Researcher: The target is thioredoxin, a small redox protein, from Actinomycetes. The site is a patch of loops with adjoining helix and strand residues, and the binder is a nanobody.

Target sequence: MAGTVIDVTDADFEARVVKGTGPVPAVFRAEWSDVCRALDPVLVDVAKEYSGRLTVARLDIDESPTTTQKYGINQIPTLHVFKGGRIAGTWIGPANKARVVALVTPHL

Starting binder: QGQLVESGGGLVQPGGSLRLSCADAGDDLSRYVTAWYRQAPGKERELVARILLDGKIKYADFVKGRFTISRDNAKSTLYLQMNSLKPEDTAMYYCARFDLTPSGFQEIYWGQGTRVTVSA

A model of the two together, with the target as the first chain:
């Protein structure tokens, strides 16, 4: 029952993120980017801490450029909190756990 | 920052070859993570190939063996050599450059694209 980070693509972003029933912080990132990879353990911690209250999603811009372009992502990492089909909060750039928690908790 | 300009697209018969080029006026593309993407009519955009700063290359599964990504240091130009072209390769092809900013994030720059049409 550990909270998990889900990996989404252009094929399932709408269903799993936009149409998700709870808040979904979605991270636009690339595996090859050191600054993006530094966020990975933070995302895991947040997913575990808030298990059952939110789903953390990652989208790789190499694999899913259509969604990346749709949301105008020109900087990575970018974190959008999706709730009720809309973006409720946004953070761009490096982030520690406190920053991510501050971003997601108003929407729980 | 300059503009990425793709060239070399066109109409070609199945089995043919094209060489796409991408340049950024006033900058050396070999100093960046760079990539080619494509988007066919009615389909999602997809990665074709990427070169990292250390020269490590990734090709999409559909490309292996037919396309070659490379950089020419003397001309500061990114290339995509496309051989054995098939109708399903018909798409708009985009160059991308990824800059690590002083603020610590990667900024993405896209070209305008060059069209490749593969038909008899």

How do they meet?

Modeller: All structures and outcomes here are computed predictions, untested by experiment. Numbering runs sequentially along each chain, with no antibody scheme.

Binder Val33, Arg50, Leu52, Phe98 and Gln106 surround target Trp32, while binder Tyr37, Leu47 and Arg50 engage target Asp62. In CDR3, Gln106 and Ile108 form backbone hydrogen bonds with target Ile76 and Asn74, respectively.

Researcher: With p.Ile108Tyr, would the binder hold the target more firmly?

Modeller: No, less firmly, as modelled. Ile108 rests against target Asn74, whereas the tyrosine variant has no reliable pose. A rigid ring may fit poorly there. The starting design remains the running best, which changes only when a step improves on it.

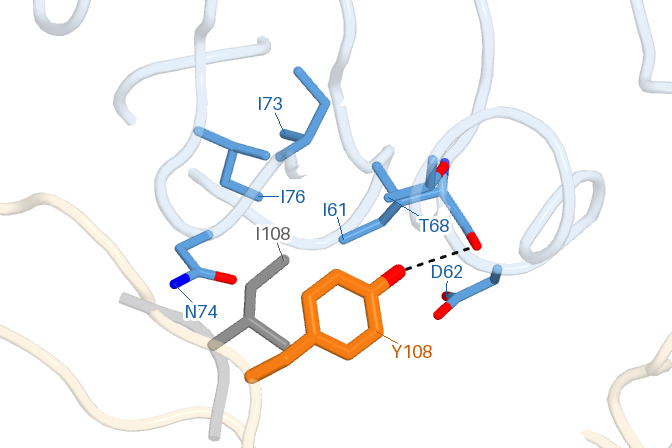
Edit p.Ile108Tyr, with the old side chain gray, the new one orange, and target residues including Asp62 and Asn74 blue. Here and below, any dashes link polar atoms that lie close in one sampled model; the text follows the consensus of the predictions, so the two can differ.

Researcher: Does it bind better with p.Gln106Phe?

Modeller: Yes, better by prediction, and this becomes the running best. Phe106 keeps the contacts with target Trp32 and Ile76 and adds target Ser33, while binder Phe105 gains target Pro94. An aromatic ring probably fills the space beside the tryptophan better than glutamine does.

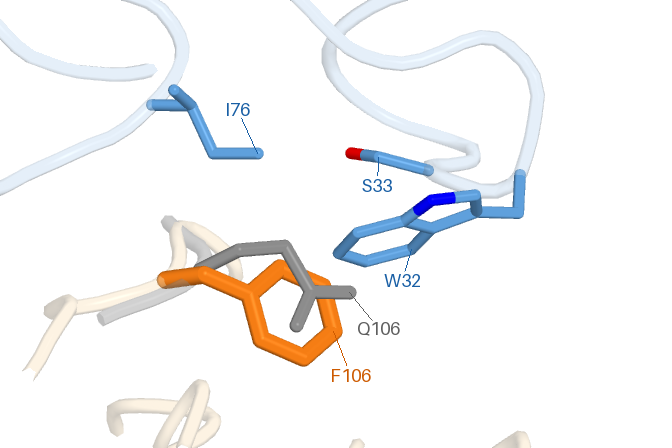
Edit p.Gln106Phe with target Trp32, Ser33 and Ile76.

Researcher: Is p.Arg50Phe + p.Ile108Leu predicted to be the better binder?

Modeller: No, predicted far worse, with no dependable pose. Arg50, in CDR2, lies against target Trp32 and forms a salt bridge with target Asp62. Losing that charge is a plausible cause, though the two edits cannot be separated.

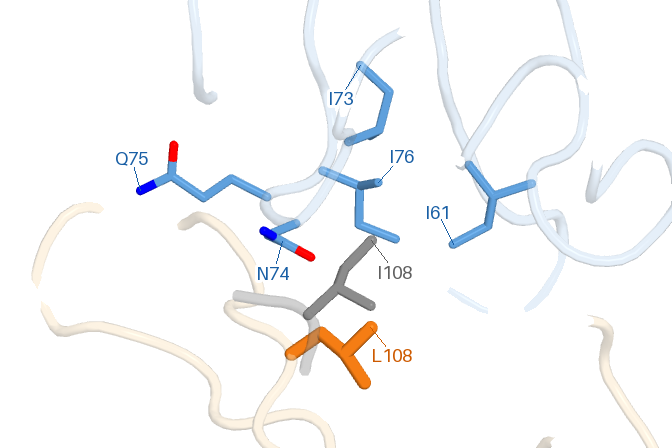
Edit p.Ile108Leu with target Ile61, Ile73 and Asn74.

Researcher: If we introduce p.Gly104Ile + p.Phe105Tyr, should we expect improvement?

Modeller: No, expect no meaningful change. In CDR3, Gly104 only grazes target Val35, whereas Ile104 meets target Gln75 and pairs backbones with target Ile76. However, Tyr105 loses target Ile92, Gly93 and Pro94. The pose shifts, and binder Arg50 gains a salt bridge to target Glu31. Gains and losses may cancel.

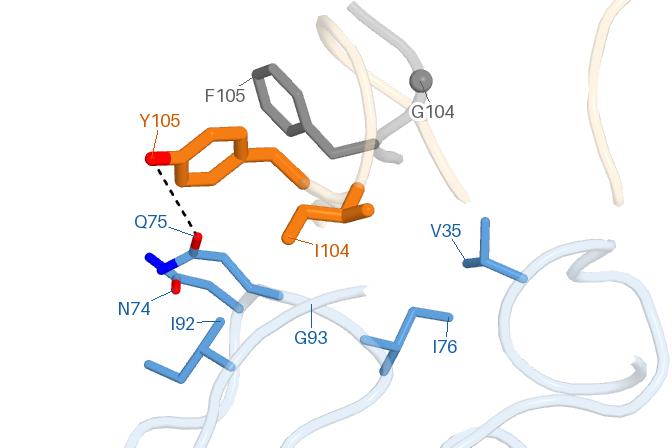
Edits p.Gly104Ile + p.Phe105Tyr with target Gln75 and Ile76, the old binder overlaid on the new pose.

Researcher: Does p.Phe106Trp + p.Glu107His leave binding intact?

Modeller: Yes, predicted binding is essentially untouched. Trp106 keeps the phenylalanine's contacts and hydrogen-bonds to target Ser33. His107 settles against target Gln75, which the glutamate only brushes. A larger ring seems tolerated at 106, but neither edit is kept.

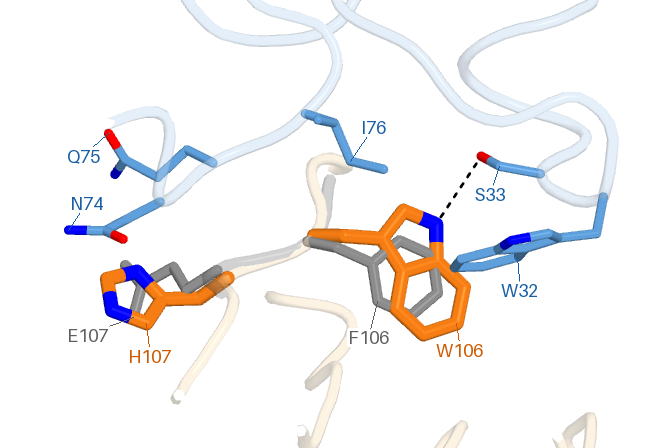
Edits p.Phe106Trp + p.Glu107His with target Trp32, Ser33 and Gln75.

Researcher: Would p.Phe105Tyr + p.Glu107Gln give a firmer hold?

Modeller: No, the modelled hold is about as firm as before. Gln107 hydrogen-bonds to target Gln75 and the backbone of target Asn74, while Tyr105 loses target Pro94. The new bonds may do little more than replace bonds to water.

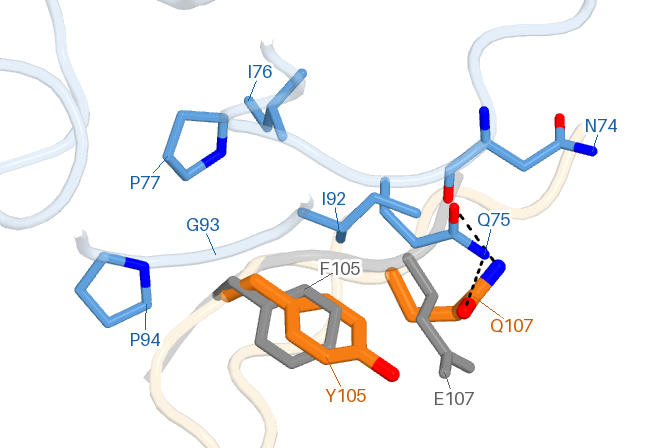
Edits p.Phe105Tyr + p.Glu107Gln with target Asn74, Gln75 and Pro94.

Researcher: Does it bind better with p.Ile108Ser?

Modeller: No, computed binding is worse. Serine keeps the contacts with target Asn74 and adds a hydrogen bond to its backbone, and binder Glu107 gains one to target Gln75. These contacts do not explain the decline, although serine may simply bury less surface.

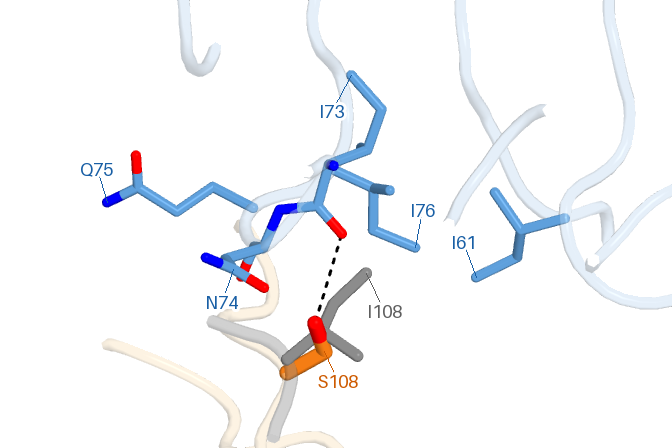
Edit p.Ile108Ser with target Ile73, Asn74 and Gln75.

Researcher: Is p.Gly104Ala + p.Phe106Val predicted to be the better binder?

Modeller: No, predicted worse. Ala104 hardly reaches the target. Val106 retains target Trp32 and Ile76 but loses target Ser33, and binder Phe105 loses target Pro94. The contacts that arrived with Phe106 are gone, which may account for the decline.

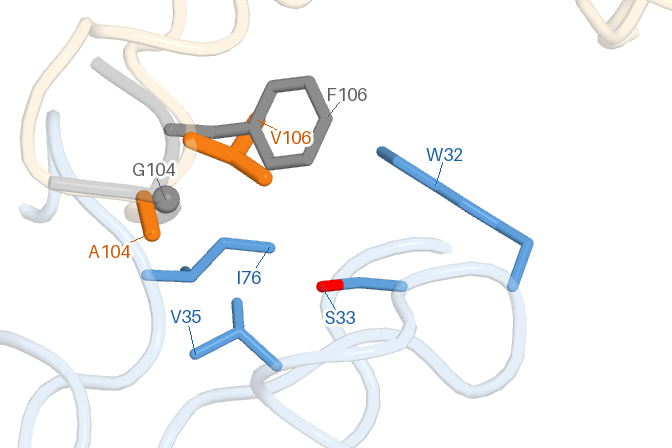
Edits p.Gly104Ala + p.Phe106Val with target Trp32, Ser33 and Val35.

Researcher: Should we expect improvement from p.Leu52Asp + p.Phe105Tyr?

Modeller: No, expect a decline. Leu52, in CDR2, lies against target Trp32, which aspartate scarcely reaches. A carboxylate is probably a poor partner for that ring. Tyr105 also loses target Ile92 and Pro94, so either edit could contribute.

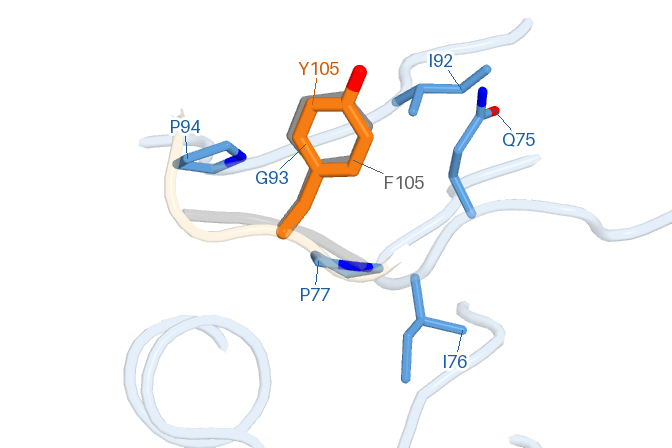
Edit p.Phe105Tyr with target Gln75, Ile92 and Pro94.

Researcher: Does p.Gly104Met + p.Phe106Val leave binding intact?

Modeller: Yes, essentially untouched in the prediction. Val106 loses target Trp32 and Ser33, and binder Phe105 loses target Gly93 and Pro94. Met104 now reaches that proline, so its flexible, nonpolar chain may compensate.

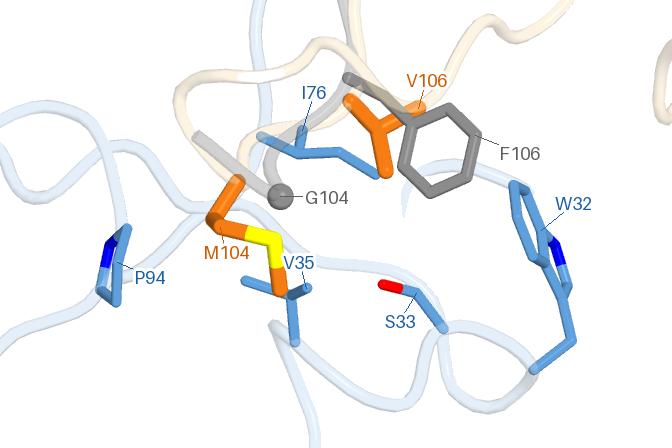
Edits p.Gly104Met + p.Phe106Val with target Trp32, Ile76 and Pro94.

Researcher: With p.Lys58Tyr + p.Ile108Arg, would the binder hold on more firmly?

Modeller: Yes, more firmly, as modelled, and both edits join Phe106 in the running best. Arg108 keeps the backbone pairing, forms a salt bridge with target Asp62, and hydrogen-bonds to target Asn74 and the backbone of target Ile73. Binder framework residues Glu44 and Trp110 gain hydrogen bonds to target Gln69 and Asn74, respectively.

Arginine's long, positive side chain seems suited to this oxygen-rich patch. Position 58, in CDR2, makes no lasting contact before or after, but neither edit is tested alone.

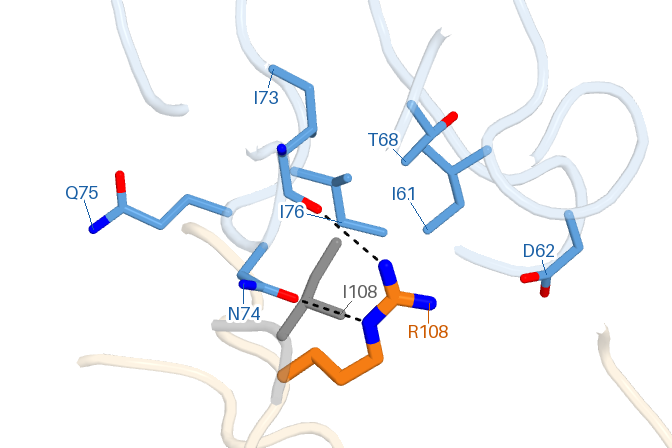
Edit p.Ile108Arg with target Asp62, Ile73 and Asn74.

Researcher: Does it bind better with p.Gly104Trp + p.Glu107Gln?

Modeller: No, predicted binding is far worse, and no trustworthy pose emerges. Gly104 skims target Val35 and Pro94, and Glu107 rests on target Gln75. Since Gln107 is tolerated in an earlier pair, I suspect the bulky tryptophan.

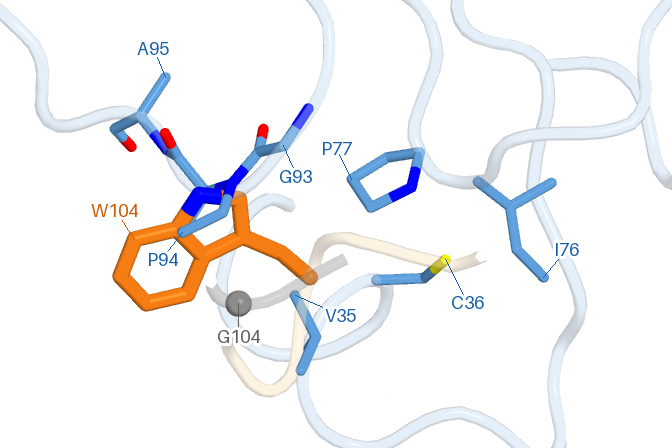
Edit p.Gly104Trp overlaid on the earlier design's pose, with target Val35, Pro77 and Pro94.

Researcher: Is p.Gly104Tyr alone predicted to be the better binder?

Modeller: No, predicted far worse, again without a reliable pose. This step isolates position 104. With isoleucine and methionine tolerated in earlier pairs, the trouble may be fitting a broad, rigid ring near target Val35 and Pro94.

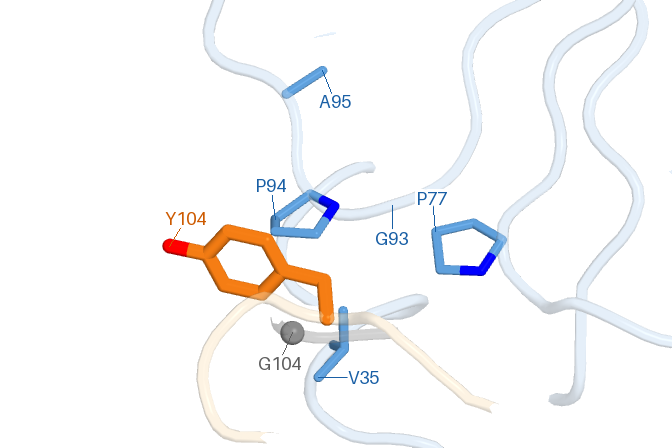
Edit p.Gly104Tyr overlaid on the earlier design's pose, with target Val35, Gly93 and Pro94.

Researcher: If we introduce p.Ser103Gly, should the binder improve?

Modeller: No, expect no meaningful change. Either residue at this CDR3 position only brushes target Pro94, so the side chain probably contributes little.

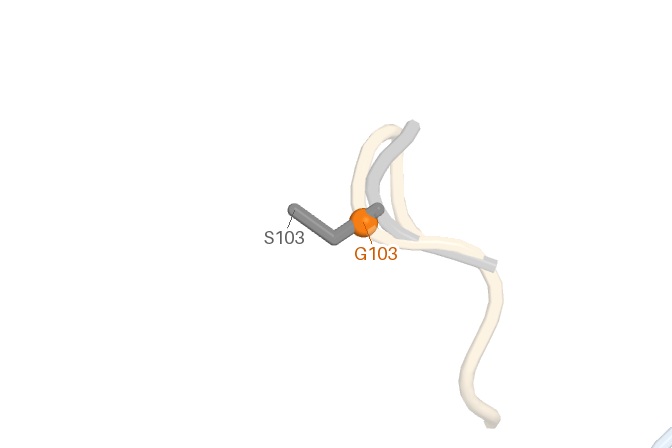
Edit p.Ser103Gly, with no target residue near enough to draw.

Researcher: Does p.Phe105Tyr + p.Phe106His leave binding intact?

Modeller: Yes, and it improves predicted binding, so both enter the running best. Tyr105 keeps target Gln75, Ile92 and Gly93. His106 preserves the packing against target Trp32, Ser33 and Ile76 and adds a hydrogen bond to that serine.

A compact, polar ring may suit this spot. Still, Trp106 makes the same bond in an earlier pair without a gain, and Tyr105 may share the credit.

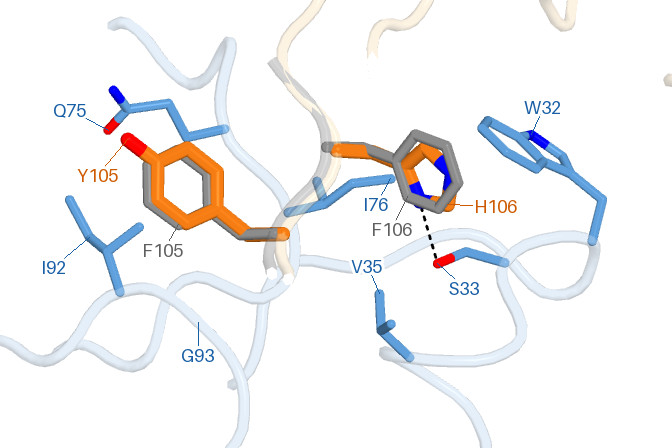
Edits p.Phe105Tyr + p.Phe106His with target Trp32, Ser33, Gln75 and Ile92.

Researcher: Would p.Leu100Tyr + p.Glu107Ile give a firmer hold?

Modeller: No, the modelled hold is far weaker. In CDR3, Tyr100 presses against target Val35, which leucine only grazes, and Ile107 still meets target Gln75. Binder Arg108 loses its packing against target Asn74, but these modest changes do not explain so large a drop.

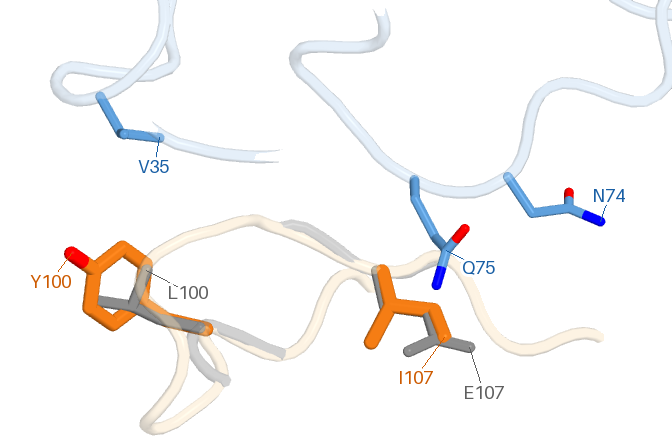
Edits p.Leu100Tyr + p.Glu107Ile with target Val35, Asn74 and Gln75.

Researcher: Does it bind better with p.Tyr105Trp + p.His106Phe?

Modeller: No, computed binding is far worse, with no dependable pose. Phenylalanine cannot make histidine's hydrogen bond to target Ser33, yet it serves well in earlier designs. The likelier problem is Trp105, perhaps too large beside target Gln75, Ile92 and Gly93.

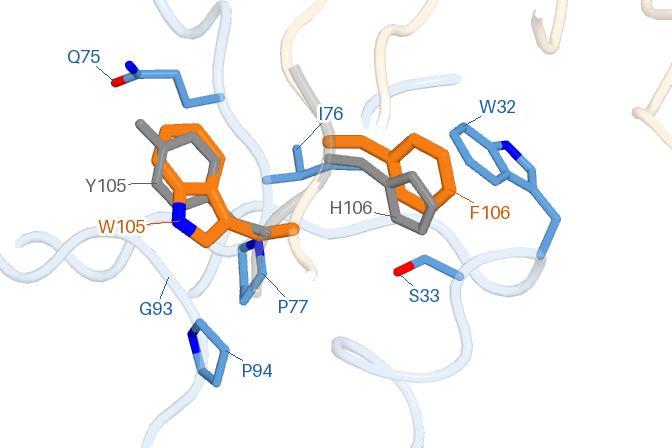
Edits p.Tyr105Trp + p.His106Phe with target Trp32, Ser33, Gln75 and Gly93.

Researcher: Which design is best overall?

Modeller: The one carrying p.Lys58Tyr + p.Phe105Tyr + p.Gln106His + p.Ile108Arg. It is predicted to bind far better than the start, with a confidently modelled interface.

Final binder: QGQLVESGGGLVQPGGSLRLSCADAGDDLSRYVTAWYRQAPGKERELVARILLDGKIYYADFVKGRFTISRDNAKSTLYLQMNSLKPEDTAMYYCARFDLTPSGYHERYWGQGTRVTVSA

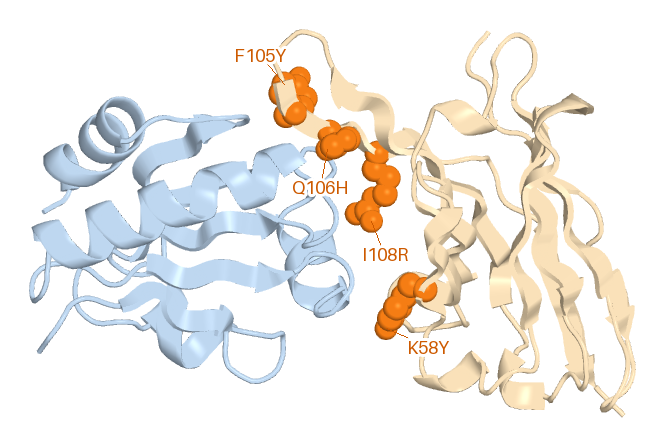
The final complex, with the target pale blue, the binder pale orange and side chains that differ from the start as orange spheres.

Researcher: What does this target want from a binder?

Modeller: The predictions favor enclosing target Trp32 with binder Val33, Arg50, Leu52, Phe98 and a ring at 106, where histidine also bonds to target Ser33. They favor arginines at binder 50 and 108 around target Asp62, and CDR3 backbone pairing with target Asn74 and Ile76. Tyrosine or phenylalanine suits binder 105, and glycine suffices at 104.

They disfavor large rings at binder 104, and tyrosine or serine at 108. From paired edits only, they also caution against losing binder Arg50, placing aspartate at 52 or tryptophan at 105, and combining Tyr100 with Ile107. Extra hydrogen bonds alone do not reliably improve predicted binding.